Biochemist: The target is the addiction module toxin RelE from Sphingomonadaceae, and the binder is a 71-residue miniprotein.

Target sequence: MRQIEWMGSSKEDLMDMPEDVRGVFGHGLYLAQEGQRHTNAKPYGSNIELIERHDGDTYRCIYSVNIGDDIYVLHAFQKKSTSGIAVPKHVKATIDARFKAAKLLAAAKKAQSKQDI

Starting design: MAEAIRGIAEDSVANVNTKDADDPRAVINRLQILSNYLKAVTPPDDPEAQEVGRALQAMLARMRPAYKRAQ

The predicted pose of the binder on its target:
């Protein structure tokens, strides 16, 4: 089974979400571990985005499946019910930085697996 | 490269102490993987890589109770 690699504070951020949101995102990540995709998953560049609405707020979870053998959770965050479709600059910067770190970790894990054989 | 590896390691250690923290054994395994990778991709006489390597070993020593199970 593919493991979940939590980048930065992403695990704490997801665990702080409402129980219903955590359940949906947890299920989506579980499906990803089995090589499947939640029906509500959407592309986010080369990564995958889960979106869940709860009490007028929108919650999002960005994860990667294509950079190695494991699932890398990059960011989990809330978008308030205020208007605005675009992801704020600081959120995008966090996702971009954590994706870069995740690629490096994935390369390190691949190199370690090769050495162990 | 070395600075990026240190950053991942530091972030991983910082998150082990939160209320929803990662499993310490998972963090130790990540640090071991990063330490091995640092050695593989940097020259052995690179001062920055040596400094980061020592920092990684210090982090591992601090978390060592599960270290032997990861080998």
């Amino acid at each position: 089974m593919r493991q979940i690699e939590w980048m930065g504070s992403s695990k704490e951020d997801l665990m702080d979400m409402p129980e219903d949101v955590r359940g949906v995102f947890g299920h989506g990540l579980y499906l990803a571990q089995e090589g499947q995709r939640h029906t509500n998953a959407k592309p986010y560049g080369s990564n995958i985005e889960l979106i869940e609405r709860h009490d007028g707020d929108t919650y999002r979870c960005i994860y990667s499946v294509n950079i190695g053998d494991d699932i890398y959770v990059l960011h989990a965050f809330q978008k308030k019910s205020t208007s605005g479709i675009a992801v704020p600059k600081h959120v995008k910067a966090t996702i971009d930085a954590r994706f870069k770190a995740a690629k490096l970790l994935a390369a390190a894990k691949k190199a370690q697996s090769k050495q162990d054989i | 490269m070395a600075e990026a590896i240190r950053g991942i390691a530091e972030d991983s250690v910082a998150n082990v102490n939160t209320k929803d923290a990662d499993d310490p054994r998972a963090v130790i395994n990540r640090l071991q993987i990063l330490s091995n990778y640092l050695k593989a991709v940097t020259p052995p006489d690179d001062p920055e890589a040596q400094e980061v390597g020592r920092a990684l070993q210090a982090m591992l020593a601090r978390m060592r109770p599960a270290y032997k199970r990861a080998q």

How does the binder sit?

Structural biologist: All structures and outcomes here come from computation, not from measurement. The binder's first two helices lie against a target helix. Binder residues Met1, Ile5, Ile8, Leu34 and Tyr37 cover a nonpolar stretch that includes the target's Ala101, Leu104, Leu105 and Ala108. Further along, the binder's Ile33 and Asn36 meet the target's Gln112. Off to the side, binder Arg30 pairs with target Glu5, and binder Asn15 rests on the target's Gly8 and Ser9.

Biochemist: Taking that as the reference, what do Ile8Ser, Leu34Phe and Tyr37Lys do?

Structural biologist: They bring a large predicted loss, with no reliable pose. Binder Ile8 in helix 1 normally covers target Ala101 and Leu104. In helix 2, Leu34 meets target Leu105, and Tyr37 spans Leu104, Ala107, Ala108 and Ala111. A small hydroxyl, a bulkier ring and a charge could each spoil that nonpolar fit, but their effects can't be separated.

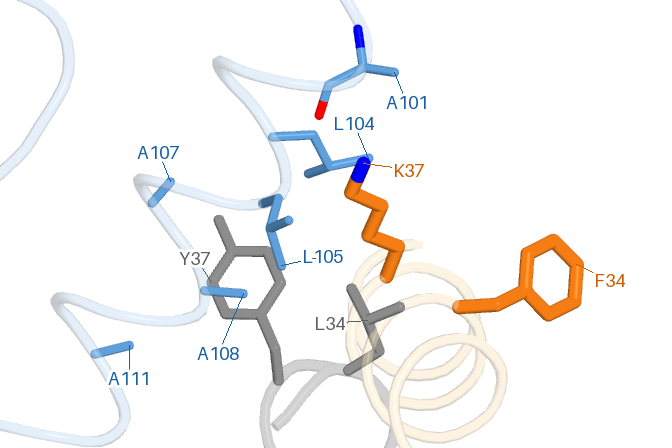
Tyr37Lys and Leu34Phe are overlaid on the reference pose near target Leu104, Leu105 and Ala108, with old side chains gray, new ones orange and target residues blue. Here and below, any dashes link polar atoms that lie close in one sampled model; some don't hold up in repeat predictions, and the text doesn't count them.

Biochemist: What about Ala49Gly?

Structural biologist: Predicted affinity is essentially unchanged, so the reference stays. Neither residue at this helix 3 position holds a target contact. Elsewhere, binder Ile33 slips off target Gln112, and Tyr37 off Leu104 and Ala107, at no evident cost.

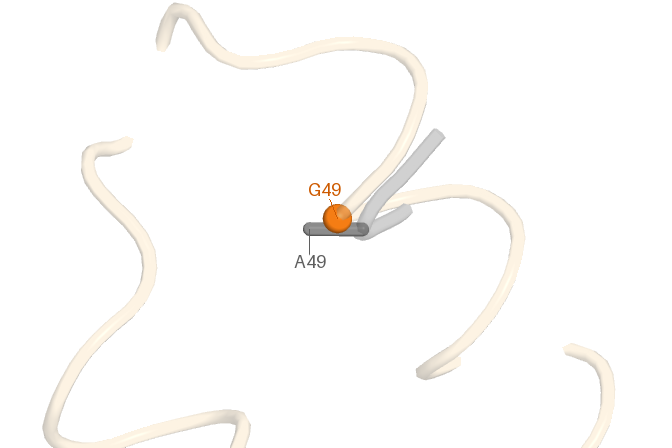
Ala49Gly is shown with no target residue near enough to draw.

Biochemist: And Glu3Gln, Asp11Glu and Val16Ala together?

Structural biologist: The predicted effect is neutral, and none is kept. The longer Glu11 in helix 1 reaches target Gly8, which Asp11 does not. Binder positions 3, in the same helix, and 16, in the following loop, stay clear of the target.

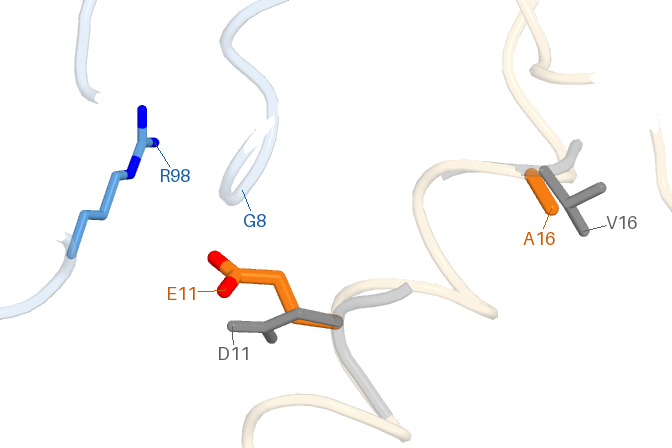
Asp11Glu and Val16Ala appear with target Gly8 and Arg98.

Biochemist: How does the round with Thr18Leu, Ala40Met and Pro43Ser go?

Structural biologist: Predicted affinity falls sharply, and the pose becomes uncertain. The binder's loop residue Thr18 only grazes target Glu12, while Ala40 in helix 2 and Pro43 in the next loop have no lasting contacts. The contacts don't explain this loss.

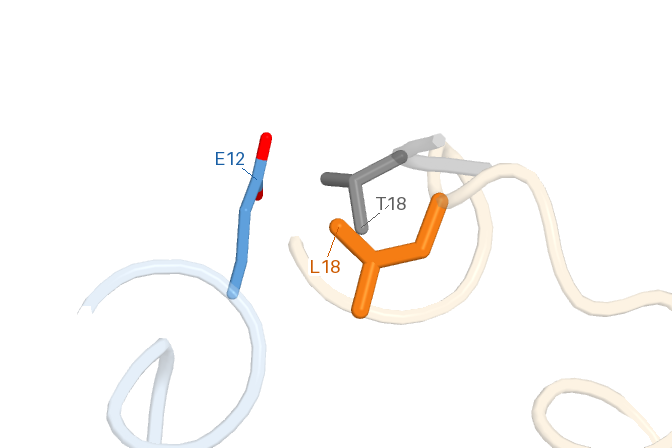
Thr18Leu is shown beside target Glu12.

Biochemist: What does Asp20Ser do?

Structural biologist: It scores level with the reference and isn't adopted. Asp20, in a binder loop, sits near the like charge of target Asp16. Serine removes that pairing and lies against target Glu12 and Met15, so the repulsion seems to cost little.

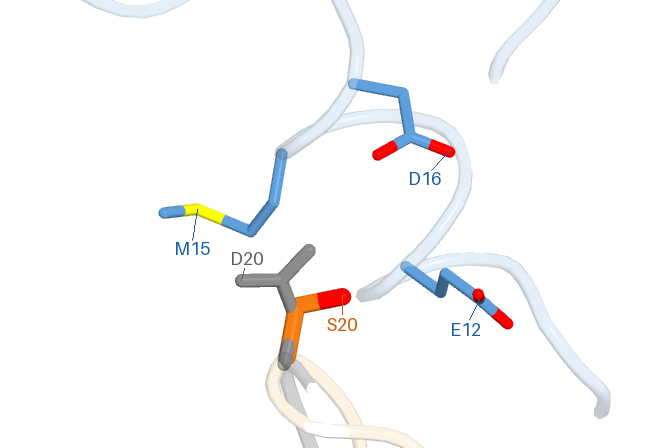
Asp20Ser appears with target Glu12, Met15 and Asp16.

Biochemist: And Asn36Trp?

Structural biologist: Predicted affinity is much lower. Asn36, in binder helix 2, hydrogen-bonds to target Gln112, whereas the tryptophan variant has no dependable pose. The large ring may fit poorly at this polar edge.

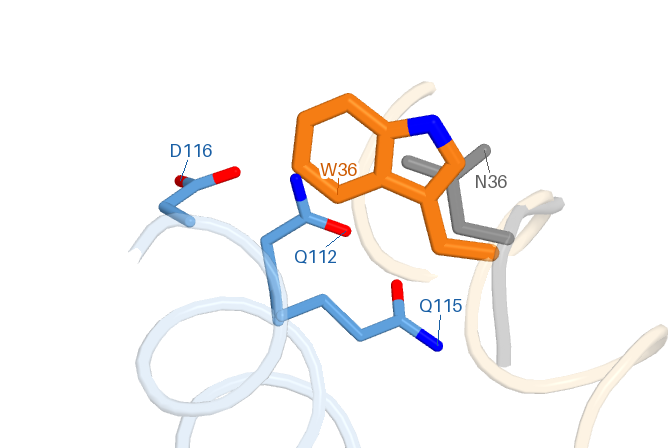
Asn36Trp is superimposed on the reference pose near target Gln112, Gln115 and Asp116.

Biochemist: What happens with Arg30Gln and Asn36Asp?

Structural biologist: The pair scores far below the reference. Arg30, in binder helix 2, makes a salt bridge with target Glu5, hydrogen-bonds to the Trp6 backbone and lies against Leu105. Glutamine is shorter and uncharged, while Asp36 puts a charge beside target Gln112. Either mutation could be why no clear pose emerges.

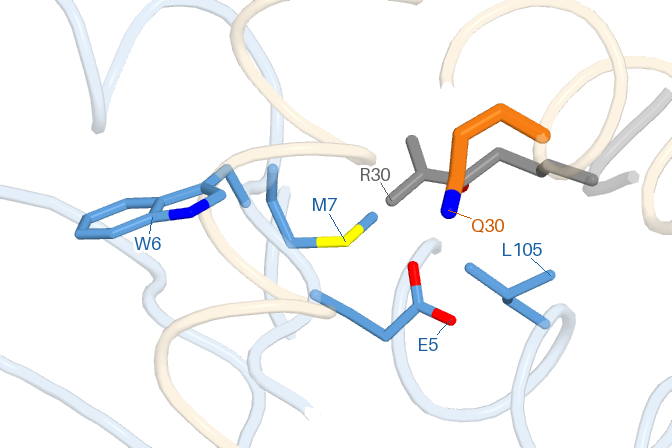
Arg30Gln is overlaid on the reference pose with target Glu5, Trp6, Met7 and Leu105.

Biochemist: How about Ala4Asn with Asn15Thr?

Structural biologist: The predicted effect is strongly negative, and the binder's placement is unresolved. Both are in helix 1, where Ala4 brushes target Leu104 and Asn15 rests on target Gly8 and Ser9. Branched threonine may suit that loop poorly, or asparagine may disturb the helix at position 4.

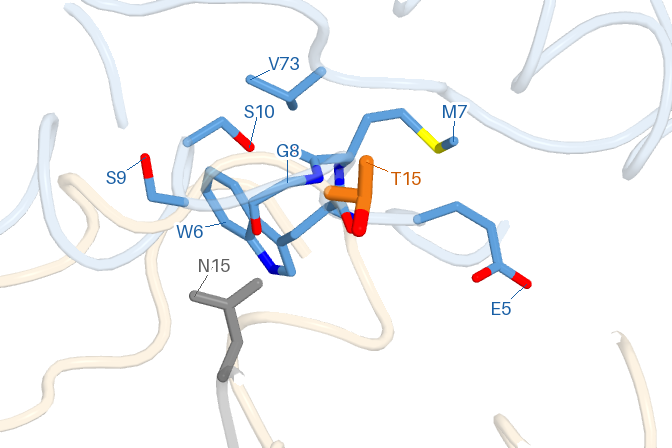
Asn15Thr is laid onto the reference pose near target Gly8, Ser9 and their neighbors.

Biochemist: And Ala4Glu, Lys19Gln and Arg30Gly?

Structural biologist: That is a large predicted loss, with no convincing pose. Glycine removes the side chain that reaches target Glu5, Trp6 and Leu105, and can loosen a helix. It is the likeliest cause, since binder Ala4 hardly meets the target and loop residue Lys19 has no stable contact, but this round can't isolate it.

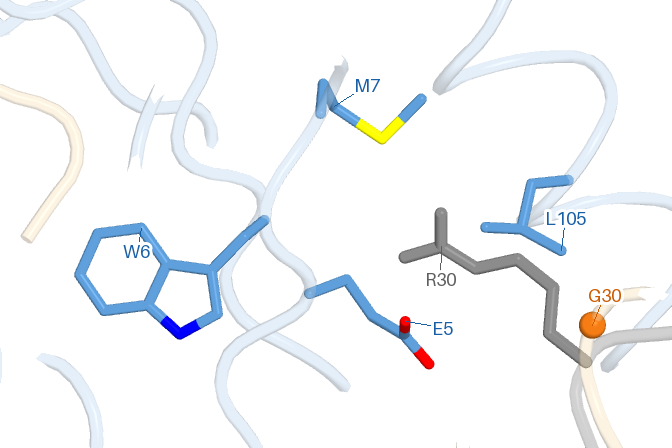
Arg30Gly is superimposed on the reference pose by target Glu5, Trp6, Met7 and Leu105.

Biochemist: What do Asp23Glu, Ile33Thr and Ala58Ser give?

Structural biologist: A predicted gain, and this becomes the reference. In binder helix 2, Glu23 forms a salt bridge with target Lys11, which the shorter aspartate does not. Thr33 keeps isoleucine's packing against target Ala108, Lys109 and Gln112, and adds a hydrogen bond to Gln112. Position 58, in helix 3, stays out of contact. Both new polar interactions plausibly help, though neither is tested alone.

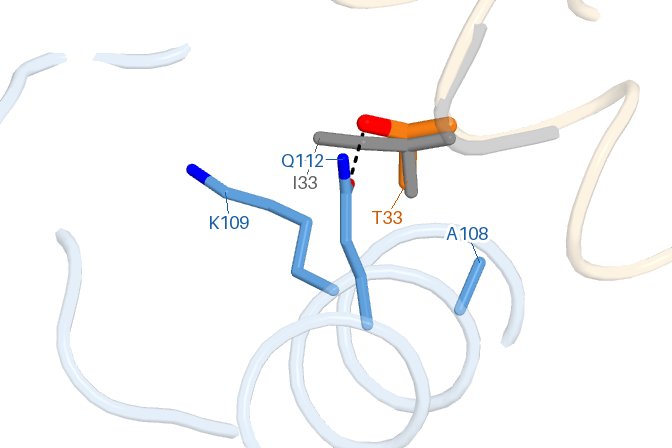
Ile33Thr is shown with target Ala108, Lys109 and Gln112.

Biochemist: What about Arg30Ile?

Structural biologist: Predicted affinity drops steeply, and no pose can be trusted. Isoleucine is nonpolar enough for target Leu105, but its side chain can bond with neither Glu5 nor the Trp6 backbone. This single mutation suggests that arginine's reach and charge matter, which fits the glutamine and glycine rounds too.

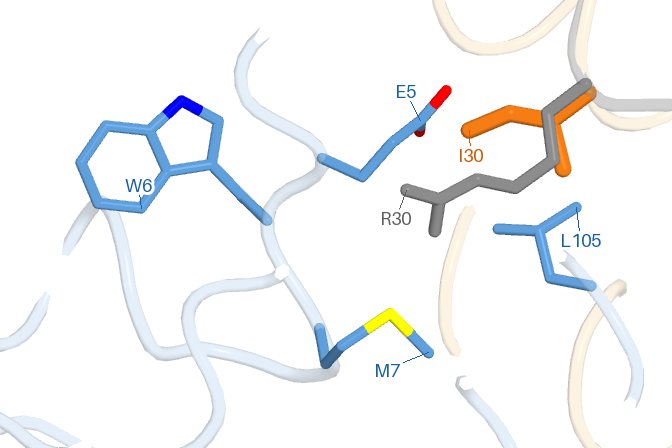
Arg30Ile is overlaid on the reference pose near target Glu5, Trp6, Met7 and Leu105.

Biochemist: And Ala4Pro?

Structural biologist: It scores far below the reference, without a settled pose. Binder Ala4 has only a glancing contact with target Leu104, so the cause may be the backbone. Proline lacks an amide hydrogen and could distort the start of helix 1.

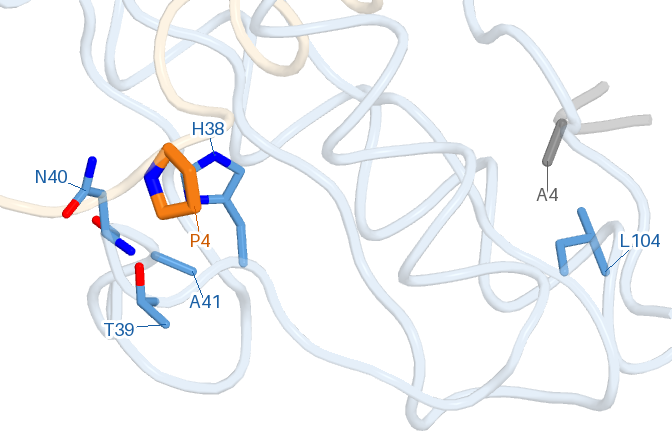
Ala4Pro is laid onto the reference pose with target Leu104 and His38 through Ala41.

Biochemist: How do Ala21Pro and Arg62Glu fare?

Structural biologist: Predicted affinity rises, and both join the reference. Neither binder position holds a target contact before or after, so the interface offers no explanation. Proline may suit the very start of helix 2, and Glu62 reverses a charge on helix 3, but the credit can't be divided.

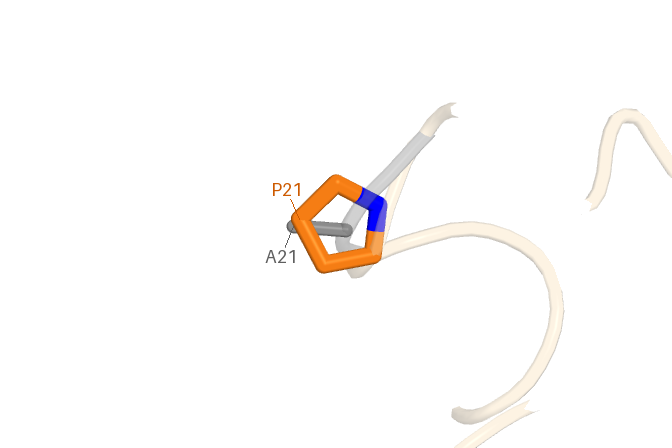
Ala21Pro is shown without target residues, as none lies close enough.

Biochemist: What does Pro24Val do?

Structural biologist: The predicted effect is positive, and the mutation is carried forward. Neither residue engages the target, and a salt bridge that binder Asp20 has been making with target Lys11 disappears. The contacts don't account for the gain; perhaps valine lets the early part of helix 2 settle differently.

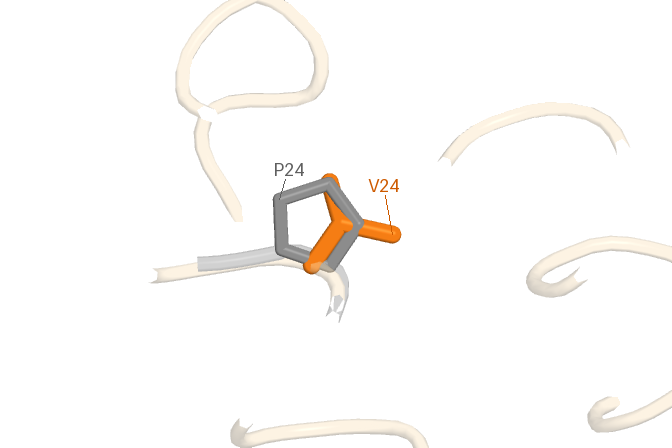
Pro24Val appears with no target residue in drawing range.

Biochemist: And Ile8His with Asn36Tyr?

Structural biologist: Predicted affinity is far lower, and the pose is in doubt. Histidine puts a polar ring where binder Ile8 covers target Ala101 and Leu104. Binder Asn36 now only skims target Gln112, but tyrosine adds bulk there, as tryptophan does. Either mutation may be responsible.

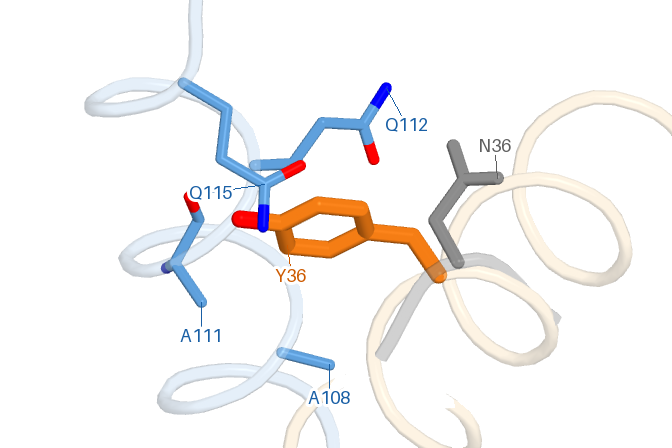
Asn36Tyr is superimposed on the reference pose near target Ala108, Ala111, Gln112 and Gln115.

Biochemist: What about Ala4Glu by itself?

Structural biologist: It scores about even with the reference and isn't kept. Where alanine brushes target Leu104, glutamate packs against it and forms a salt bridge with target Lys100, so extra contacts don't guarantee a predicted gain. Its tolerance here also points toward Arg30Gly in the earlier triple mutation, though the reference has since changed.

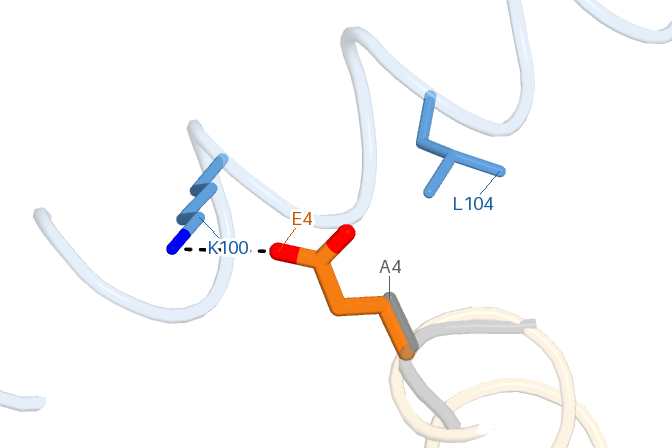
Ala4Glu is shown with target Lys100 and Leu104.

Biochemist: Which design comes out best overall?

Structural biologist: The one carrying Ala21Pro, Asp23Glu, Pro24Val, Ile33Thr, Ala58Ser and Arg62Glu. Its predicted affinity is much higher than the starting design's, and its interface is modelled with confidence.

Final design: MAEAIRGIAEDSVANVNTKDPDEVRAVINRLQTLSNYLKAVTPPDDPEAQEVGRALQSMLAEMRPAYKRAQ

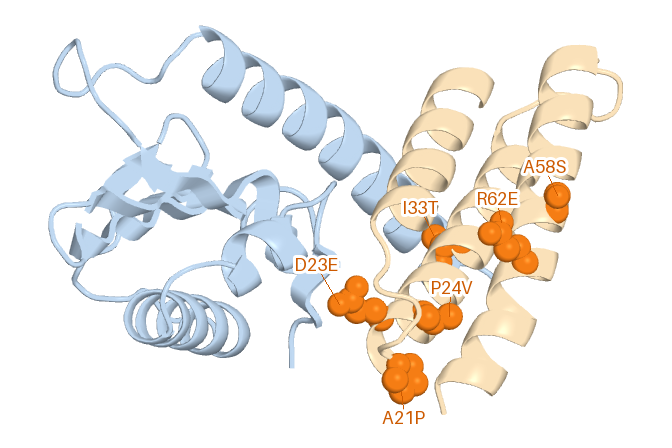
The final complex is shown with the target pale blue, the binder pale orange and the mutated side chains as orange spheres.

Biochemist: So what does this target want from a binder?

Structural biologist: The predictions favor nonpolar cover for the target helix from Ala101 to Ala111, supplied by binder Met1, Ile8, Leu34 and Tyr37, though none is mutated alone. The clearest requirement is arginine at binder position 30, reaching target Glu5 and the Trp6 backbone. Around these, the best design has Asn15 against target Gly8 and Ser9, a glutamate at 23 long enough to reach target Lys11, and a threonine at 33 that both packs and hydrogen-bonds to target Gln112. Away from the interface, they favor Val24 and the combination of Pro21 and Glu62.

They disfavor replacing Arg30, proline at binder position 4 and a bulky aromatic at 36. Polar residues at 8 and lysine at 37 also look risky, although that evidence comes only from combined mutations.